# Designing a minibinder against spore coat protein E

The target was spore coat protein E from Brockia lithotrophica, possibly represented here by a single domain. Its binding site comprised several β-strands and a short loop, with exposed backbone and two tryptophans among polar neighbors. All structures and binding effects described here were predicted by computation, and none was measured in an experiment.

Target sequence: MESLEGKRILFREILTKAVVGRGRKYVQNSHRITPEHTPTGVLGLWVIGHVFSGRRVDDAVEVEGSYEVNAWYAYDNNTKTDVAKATLTYRARIPLGYLDPDRVEDLLMVRVSQLEAPHAVEARVVDGEIAMTVAMELEAELVGETRLCVVVAPDACAFPGEKEKKDPVEDDLFADELD

Starting binder sequence: MIFYFTFIEDEEQIKNLVKLLSKEKTIDEIKKMFEESGGEMEVDFNGKEEILNKEEFMLKIKSFLKNLLQ

Folding the sequences together gives this model.
């Protein structure tokens, strides 16, 4: 049996682009808006037009964003309705609970995505205003370089049968020709 | 997008809201809401969430308010 029996397991350190930081946060933002008419009740609330971006600050990602809230409300003792619209801004901080200790700190790209879009979880009339809580879930990632030690599988990239070599035990003449 | 109802405190307010749902302005407001939301909305009725189109929403909110009067 020669060194051709059994596949060697090789380890190789690679430098690769990967997600080197990650965090998630359920974010709640409190807002108040003053509609044109004095509200007597909130009938509904919906959120559209979410725009956001993040930047790294220490071991977290700070997010700045905006969205449009739309409050359907009643006024004049619940005899009339209208919709109040407002573009609202917020800031949020997403701690990076995962940080790759082998990451290269230069040229890290920050990526933020929403796991759950902004939506109203509470709205009520308070002192002539509509008070609301908007919730969402955000995920922050850092993308950059890190070092990994990987297993190299000798046959992983070969088509079946192309690099497979026959067992030389069957024919000693093949051993003479292989050199 | 979650559409969320506030608490309704008394019978006279409920009666006024039922009347409002028949007014053309209110119907136009509801139509606009569904247009801005892509034709369907996730609606929360007392902690029970449903995805509704405009017609389903109108039937459900009218039924909900009328049941509060009983």
């Amino acid at each position: 049996m020669e060194s051709l029996e059994g596949k060697r397991i090789l380890f190789r350190e690679i430098l690769t682009k990967a997600v080197v930081g990650r965090g998630r946060k359920y974010v709640q933002n409190s807002h108040r808006i003053t509609p044109e008419h004095t509200p007597t009740g909130v009938l509904g609330l919906w959120v559209i037009g979410h725009v956001f971006s993040g930047r790294r600050v220490d071991d977290a990602v700070e997010v700045e964003g905006s969205y449009e809230v739309n409050a359907w409300y009643a006024y004049d003792n619940n005899t009339k309705t209208d919709v109040a619209k407002a573009t609202l801004t917020y800031r949020a901080r997403i701690p990076l609970g995962y940080l790759d200790p082998d990451r290269v700190e230069d040229l890290l790209m920050v990526r933020v995505s929403q796991l759950e879009a902004p939506h109203a979880v509470e709205a009520r009339v308070v002192d002539g205003e509509i008070a609301m809580t908007v919730a969402m879930e955000l995920e922050a990632e850092l993308v950059g370089e890190t070092r990994l030690c990987v297993v190299v599988a000798p046959d992983a990239c070969a088509f079946p049968g192309e690099k497979e070599k026959k067992d030389p035990v069957e024919d000693d003449l093949f051993a003479d020709e292989l050199d | 997008m979650i559409f969320y109802f506030t608490f309704i405190e008394d019978e006279e307010q409920i009666k006024n809201l039922v009347k409002l749902l028949s007014k053309e302005k209110t119907i136009d407001e509801i139509k606009k809401m569904f247009e801005e939301s892509g034709g369907e909305m996730e609606v929360d009725f007392n902690g029970k969430e449903e995805i509704l189109n405009k017609e389903e929403f109108m039937l459900k909110i009218k039924s909900f308010l009328k049941n509060l009067l009983q």

The 70-residue binder laid its first strand along the target, with a backbone hydrogen bond from binder Y4 to target G44. Its first helix met target L43 and N77 through K80, while its second covered target W46, W72 and T81 through V83. Each trial made one or more swaps in the best binder so far, called the parent, and was judged against it.

## Trial 1: F3L and L17Y

The swaps F3L and L17Y were together computed to be unfavorable. In the parent, F3 on the first strand lay against target L43, G44, W46 and W72, and L17 on the first helix touched target L43 and N78. Leucine offers less surface than phenylalanine, while tyrosine needs more room than leucine, so either swap might have disturbed the fit. The variant could not be placed reliably on the target, and the parent was retained.

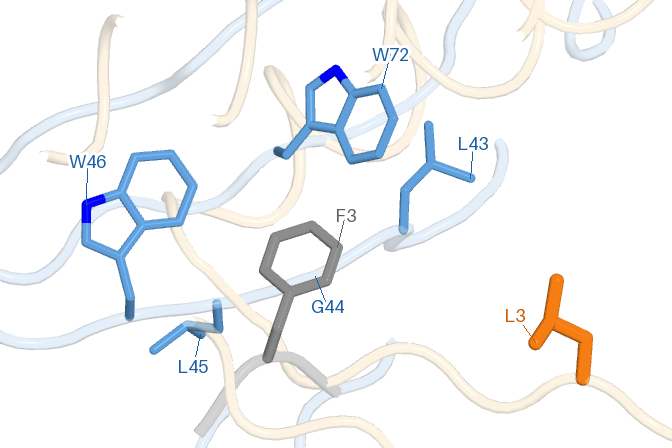
F3L near target L43, G44, W46 and W72, with the variant overlaid on the parent's pose and the old side chain in gray, the new one in orange and target residues in blue. Each close-up shows one of several predicted models, with close polar atoms joined by dashes; the discussion ignores those that don't recur across predictions.

## Trial 2: F3N, Q13N and M33Y

Combining F3N, Q13N and M33Y was computed to be unfavorable, and the swaps were dropped. Binder Q13, in a loop, had reached target N78, and M33 on the second helix had rested on target W46 and W72. The swaps put a polar amide in the hydrophobic setting of position 3, shortened residue 13 and replaced a flexible methionine with a rigid ring. Any could have been costly, but the model found no dependable binding arrangement in which to examine them.

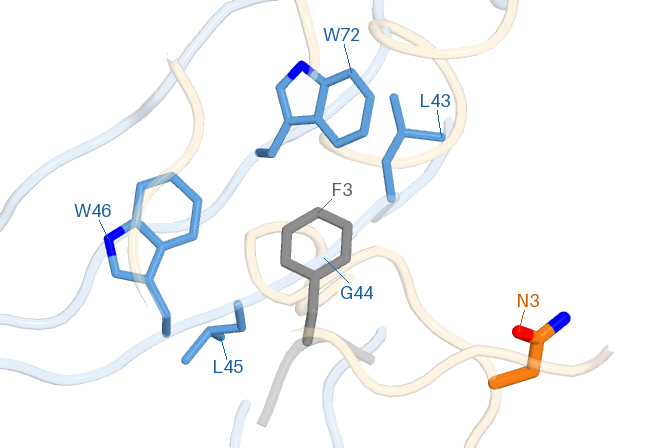
F3N beside target L43, G44, W46 and W72, with the variant superimposed on the parent's pose.

## Trial 3: T6V and E29I

The pair T6V and E29I was computed to be strongly favorable, and both swaps were carried forward. Binder T6, just beyond the first strand, had only grazed target V42 and A123. V6 nestled against target V42 and L43 and formed a backbone hydrogen bond with the latter.

On the second helix, E29 had hydrogen-bonded to target W72 and T81, but it also held a negative charge near target D82. I29 gave up those bonds while covering target W72, T81, D82 and V83, and binder K25 gained a salt bridge to target D82. Relief of charge repulsion and better nonpolar contact were plausible explanations, although the two swaps' shares could not be separated.

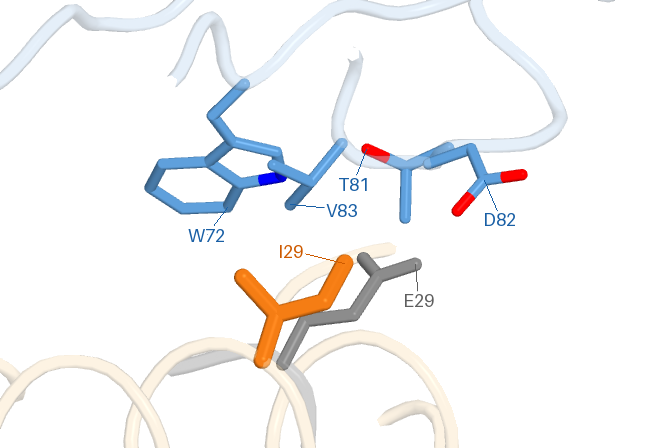
E29I among target W72, T81, D82 and V83.

## Trial 4: K19E

On its own, K19E was computed to be favorable, giving a new parent. Neither lysine nor glutamate at this position on the first helix stayed in contact with the target, and binder E36 even lost a hydrogen bond to target W46. The contacts did not explain the gain. Reversing a charge may have affected the helix or longer-range electrostatics.

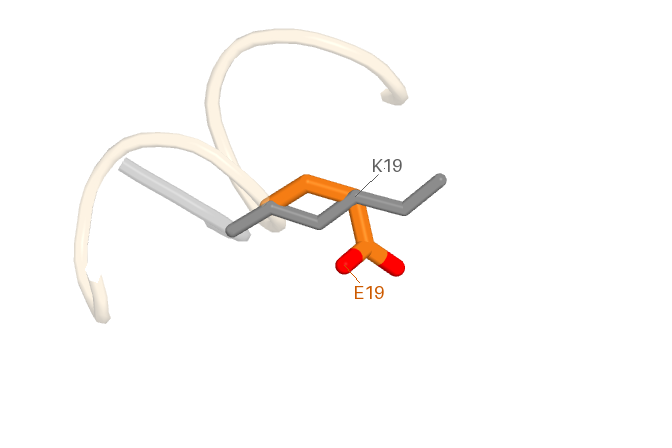
K19E, with no target residue near enough to be drawn.

## Trial 5: Y4L, D28E and E36Q

A favorable change was computed for Y4L, D28E and E36Q, and all three were kept. Binder Y4 by now made its backbone hydrogen bond with target L45 and lay over target A120, V121 and E122. L4 preserved these contacts, losing only a hydrogen bond to the backbone of target V121.

On the second helix, residue 28 had no lasting contact in either form. E36 had skimmed target W46 and K85, whereas the neutral Q36 hydrogen-bonded to target W46. That bond or the smaller residue at position 4 may have helped.

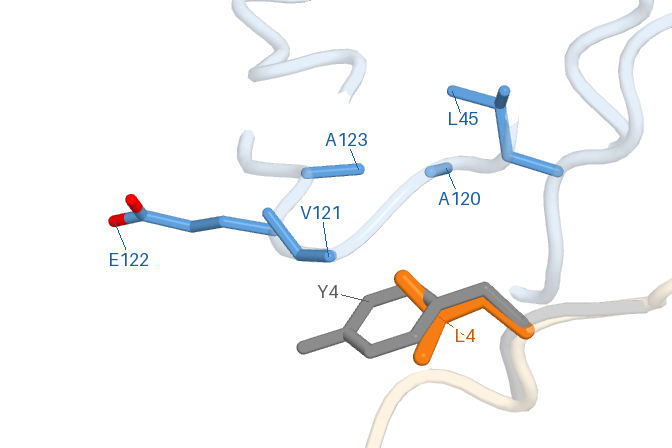
Y4L next to target L45 and A120 through A123.

## Trial 6: F3L, L17Y and E19K

The set F3L, L17Y and E19K was computed to be strongly unfavorable and was discarded. In this parent, F3 touched target G44, W46 and W72, L17 touched target L43, and E19 made no persistent contact. The variant's placement was too uncertain to supply new contacts. It repeated the pair from trial 1 and undid the helpful swap from trial 4, so more than one cause was likely.

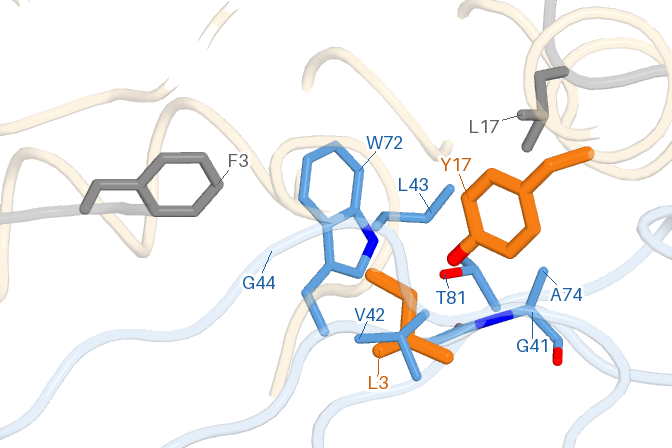
F3L and L17Y near target L43, G44, W72 and A74, with the variant overlaid on the parent's pose.

## Trial 7: L21M, K25Y and F57N

Together, L21M, K25Y and F57N were computed to be strongly unfavorable, leaving the parent in place. Binder L21 had brushed target W72, and F57 on the third helix had leaned against the same ring. Binder K25 had lain along target T81 and D82, forming a salt bridge with the aspartate. No trustworthy pose emerged, but tyrosine could not have supplied the positive charge, and asparagine was a poor substitute for a hydrophobic ring that may also have supported the fold.

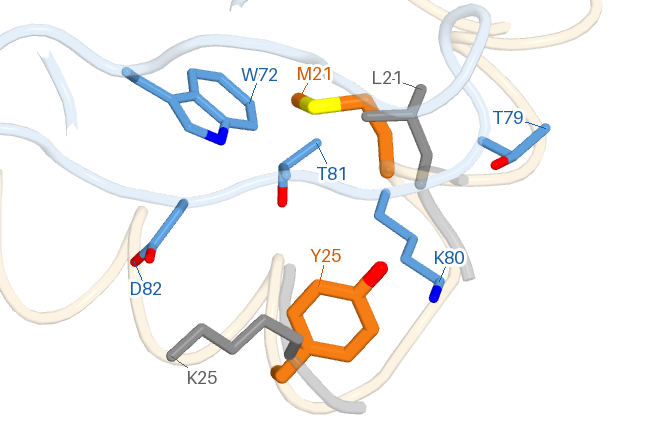
K25Y and L21M near target W72 and T79 through D82.

## Trial 8: F3L

Tested alone, F3L was computed to be about neutral, and the parent kept F3. Like phenylalanine, L3 touched target G44 and W46, but it contacted target L45 in place of W72. An aromatic ring thus appeared dispensable here. This shifted suspicion for trials 1 and 6 toward L17Y, although that swap was never isolated.

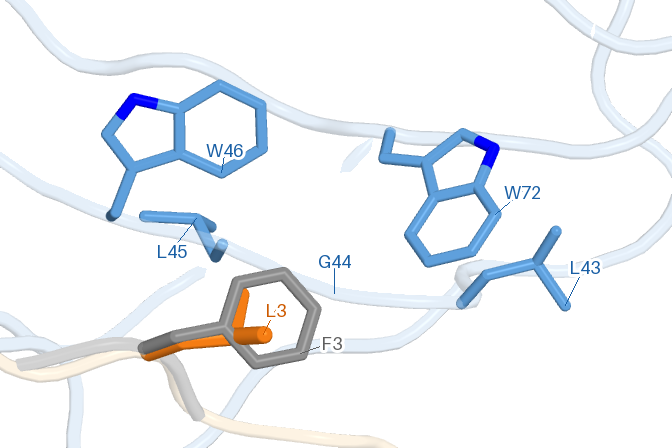
F3L alongside target L43 through W46 and W72.

## Trial 9: L4Y, I29L and Q36E

The variant with L4Y, I29L and Q36E was computed to be strongly unfavorable and was set aside. Binder Y4 recovered its hydrogen bond to the backbone of target V121, and E36 traded the bond with target W46 for a salt bridge to target K85. L29 still touched target T81, D82 and V83 but no longer reached W72.

The new polar contacts were evidently not enough. Isoleucine branches closer to the backbone than leucine and may have fitted the tryptophan better, but the two reversions of trial 5 could also have caused the loss.

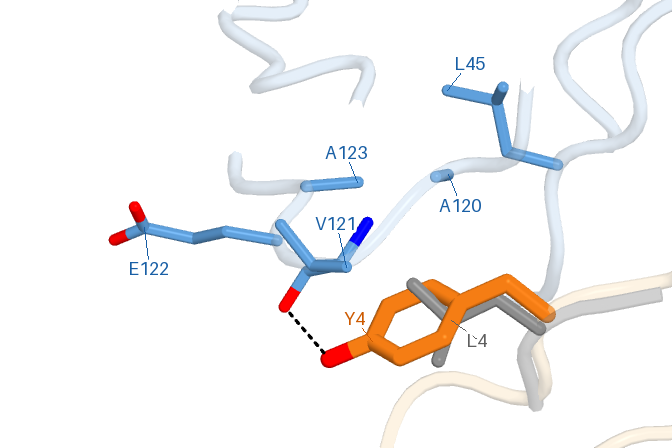
L4Y against target L45 and A120 through A123.

## Trial 10: L4F, L20S and T26G

A strongly unfavorable effect was computed for L4F, L20S and T26G, so none was kept. Binder F4 made the same contacts as L4. On the first helix, L20 had covered target K80 and T81, whereas S20 only grazed T81. On the second, T26 had touched target W72, and G26 lost that contact. Binder Q13 gained a hydrogen bond to the backbone of target T40. The two smaller residues probably left gaps at the interface, and glycine may also have loosened its helix.

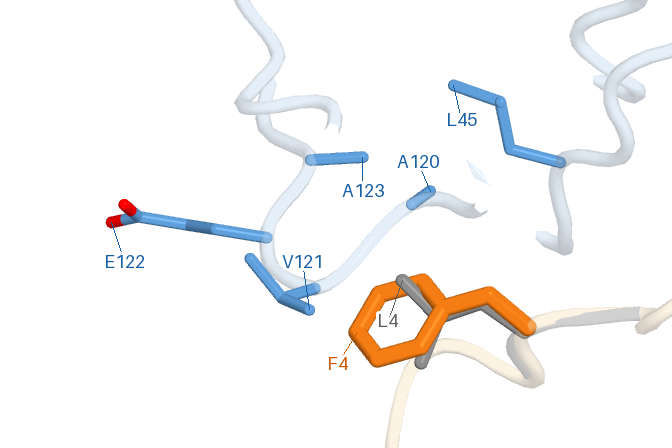
L4F beside target L45 and A120 through A123.

## Trial 11: I2K, I8P and K15S

The swaps I2K, I8P and K15S were computed to be favorable and passed into the next parent. On the first strand, K2 rested against target H119 just as I2 had. In the following loop, I8 had brushed target V42 and L43, while P8 made no lasting contact. Residue 15 on the first helix made none before or after. These contacts left the gain unexplained. Proline may have stiffened the loop, and lysine may have suited an acidic target.

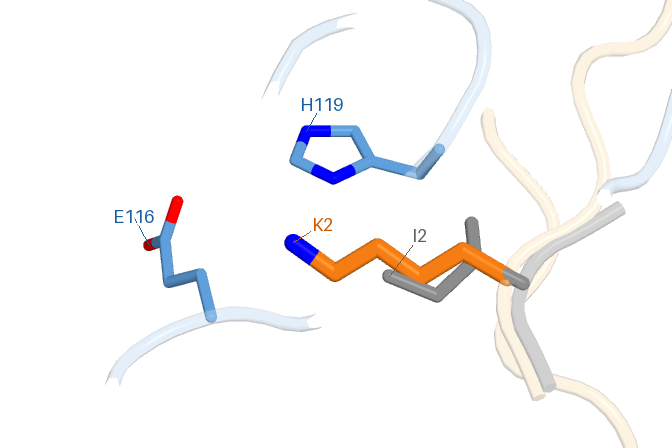
I2K near target E116 and H119.

## Trial 12: K2L, L20Y and T26S

Introducing K2L, L20Y and T26S was computed to be strongly unfavorable, and the parent stood. Binder L2 still touched target H119. Y20 retained leucine's contacts with target T79, K80 and T81 and added a hydrogen bond to the T81 backbone. S26 left target W72 and hydrogen-bonded to target T81.

Elsewhere, binder M1 gained contact with target I48, but binder N16 lost target T79, L17 lost target N78, and K23 lost its bond to the target T79 backbone. The bulky tyrosine may have displaced the first helix from the target loop, though the other swaps could have contributed.

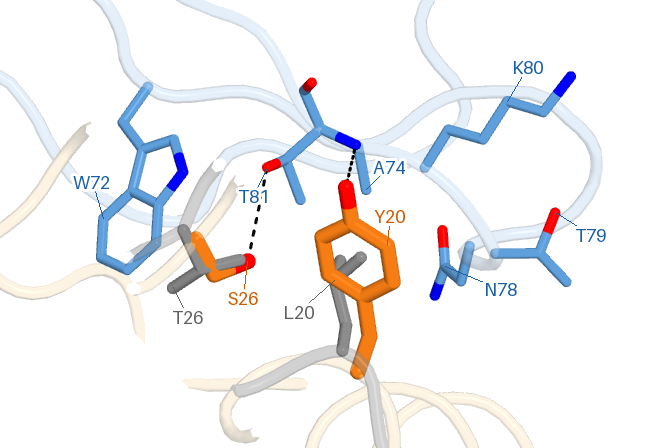
L20Y and T26S among target W72, A74 and N78 through T81.

## Trial 13: V6F

The single swap V6F was computed to be unfavorable and was not adopted. Binder F6 kept contact with target V42 and L43 and extended to G41 and N78, but the backbone hydrogen bond to target L43 disappeared. Binder F5 gained contacts with target V42, E122 and A123, while binder M1, K2 and F3 lost target W46, H119 and G44, respectively. The large ring seemed to have shifted the strand, touching more of the target locally at the expense of backbone pairing.

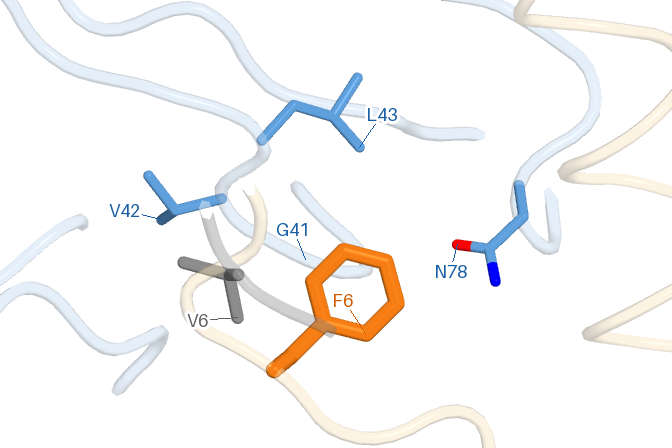
V6F near target G41, V42, L43 and N78, with the parent overlaid on the variant's pose.

## Trial 14: L20P

By itself, L20P was computed to be strongly unfavorable, and leucine stayed. Binder L20 had lain across target T79, K80 and T81, whereas P20 scarcely reached target N78 and T79. Binder Q13 and N16 both lost target N78, and N16 lost its bond to the target N77 backbone, although M1 picked up target I48. Proline lacks both leucine's reach and the backbone NH that a helix uses for hydrogen bonding, so it probably removed a contact and distorted the first helix at once.

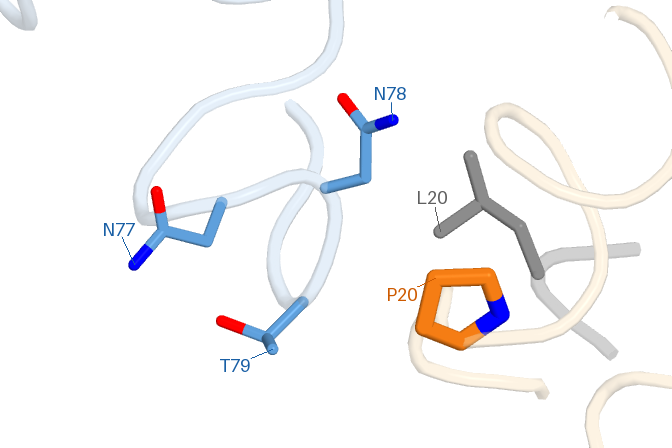
L20P beside target N77, N78 and T79, with the parent superimposed on the variant's pose.

## Trial 15: V6T, K23S and M33F

For V6T, K23S and M33F, the computed effect was unfavorable, and the parent was retained. Binder T6 kept valine's contacts, including the backbone bond to target L43, so that bond did not require valine. F33 touched target W46 as M33 had. In the loop between the first two helices, S23 lost the hydrogen bond that K23 had made to the target T79 backbone.

Binder M1 and F5 gained contact with target I48 and W72, respectively, while binder L4, L17 and K25 lost close contact with target V121, L43 and D82. Both the missing lysine bond and this looser fit may have mattered.

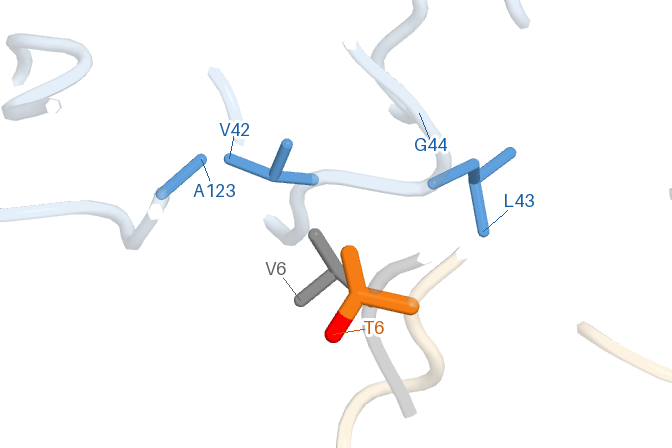
V6T next to target V42, L43, G44 and A123.

## The resulting design

The best design came from trial 11 and carried I2K, Y4L, T6V, I8P, K15S, K19E, D28E, E29I and E36Q. Its binding was computed to be far more favorable than that of the starting binder, and its interface was predicted with confidence.

Final binder sequence: MKFLFVFPEDEEQISNLVELLSKEKTIEIIKKMFEQSGGEMEVDFNGKEEILNKEEFMLKIKSFLKNLLQ

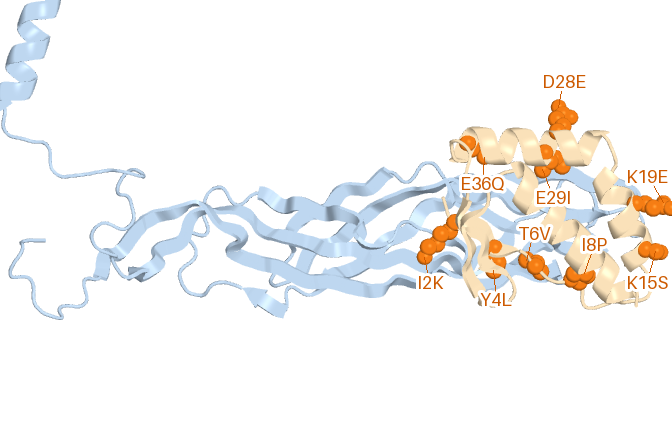
The final complex, with the target in pale blue, the binder in pale orange and side chains that differed from the start as orange spheres.

## What the target wanted from a binder

The predictions favored a binder strand paired with the target backbone, through L4 to target L45 and V6 to target L43. Compact hydrophobic side chains suited both positions. Phenylalanine at position 6 disrupted the pairing, and aromatic residues at position 4 appeared only in poorer designs. Position 3, over target W46, accepted phenylalanine or leucine.

They also favored largely nonpolar cover for target W72, supplied by binder F3, L21, T26, I29, I30 and F57, with M33 against target W46. Leucines at binder positions 17 and 20 met target L43 and the stretch from N78 to T81. Around these lay polar links from binder N16 and K23 to the target loop backbone, K25 to target D82, and Q36 to target W46.

The clearest things to avoid were proline at position 20 and a bulky ring at position 6. Grouped swaps also argued, less directly, against an acid near target D82, tyrosine at position 17, serine or tyrosine at position 20, and trimming the side chains around target W72. Extra hydrogen bonds did not ensure better predicted binding when the surrounding fit was lost, while glutamate at position 19 was preferred to lysine even without a steady contact of its own.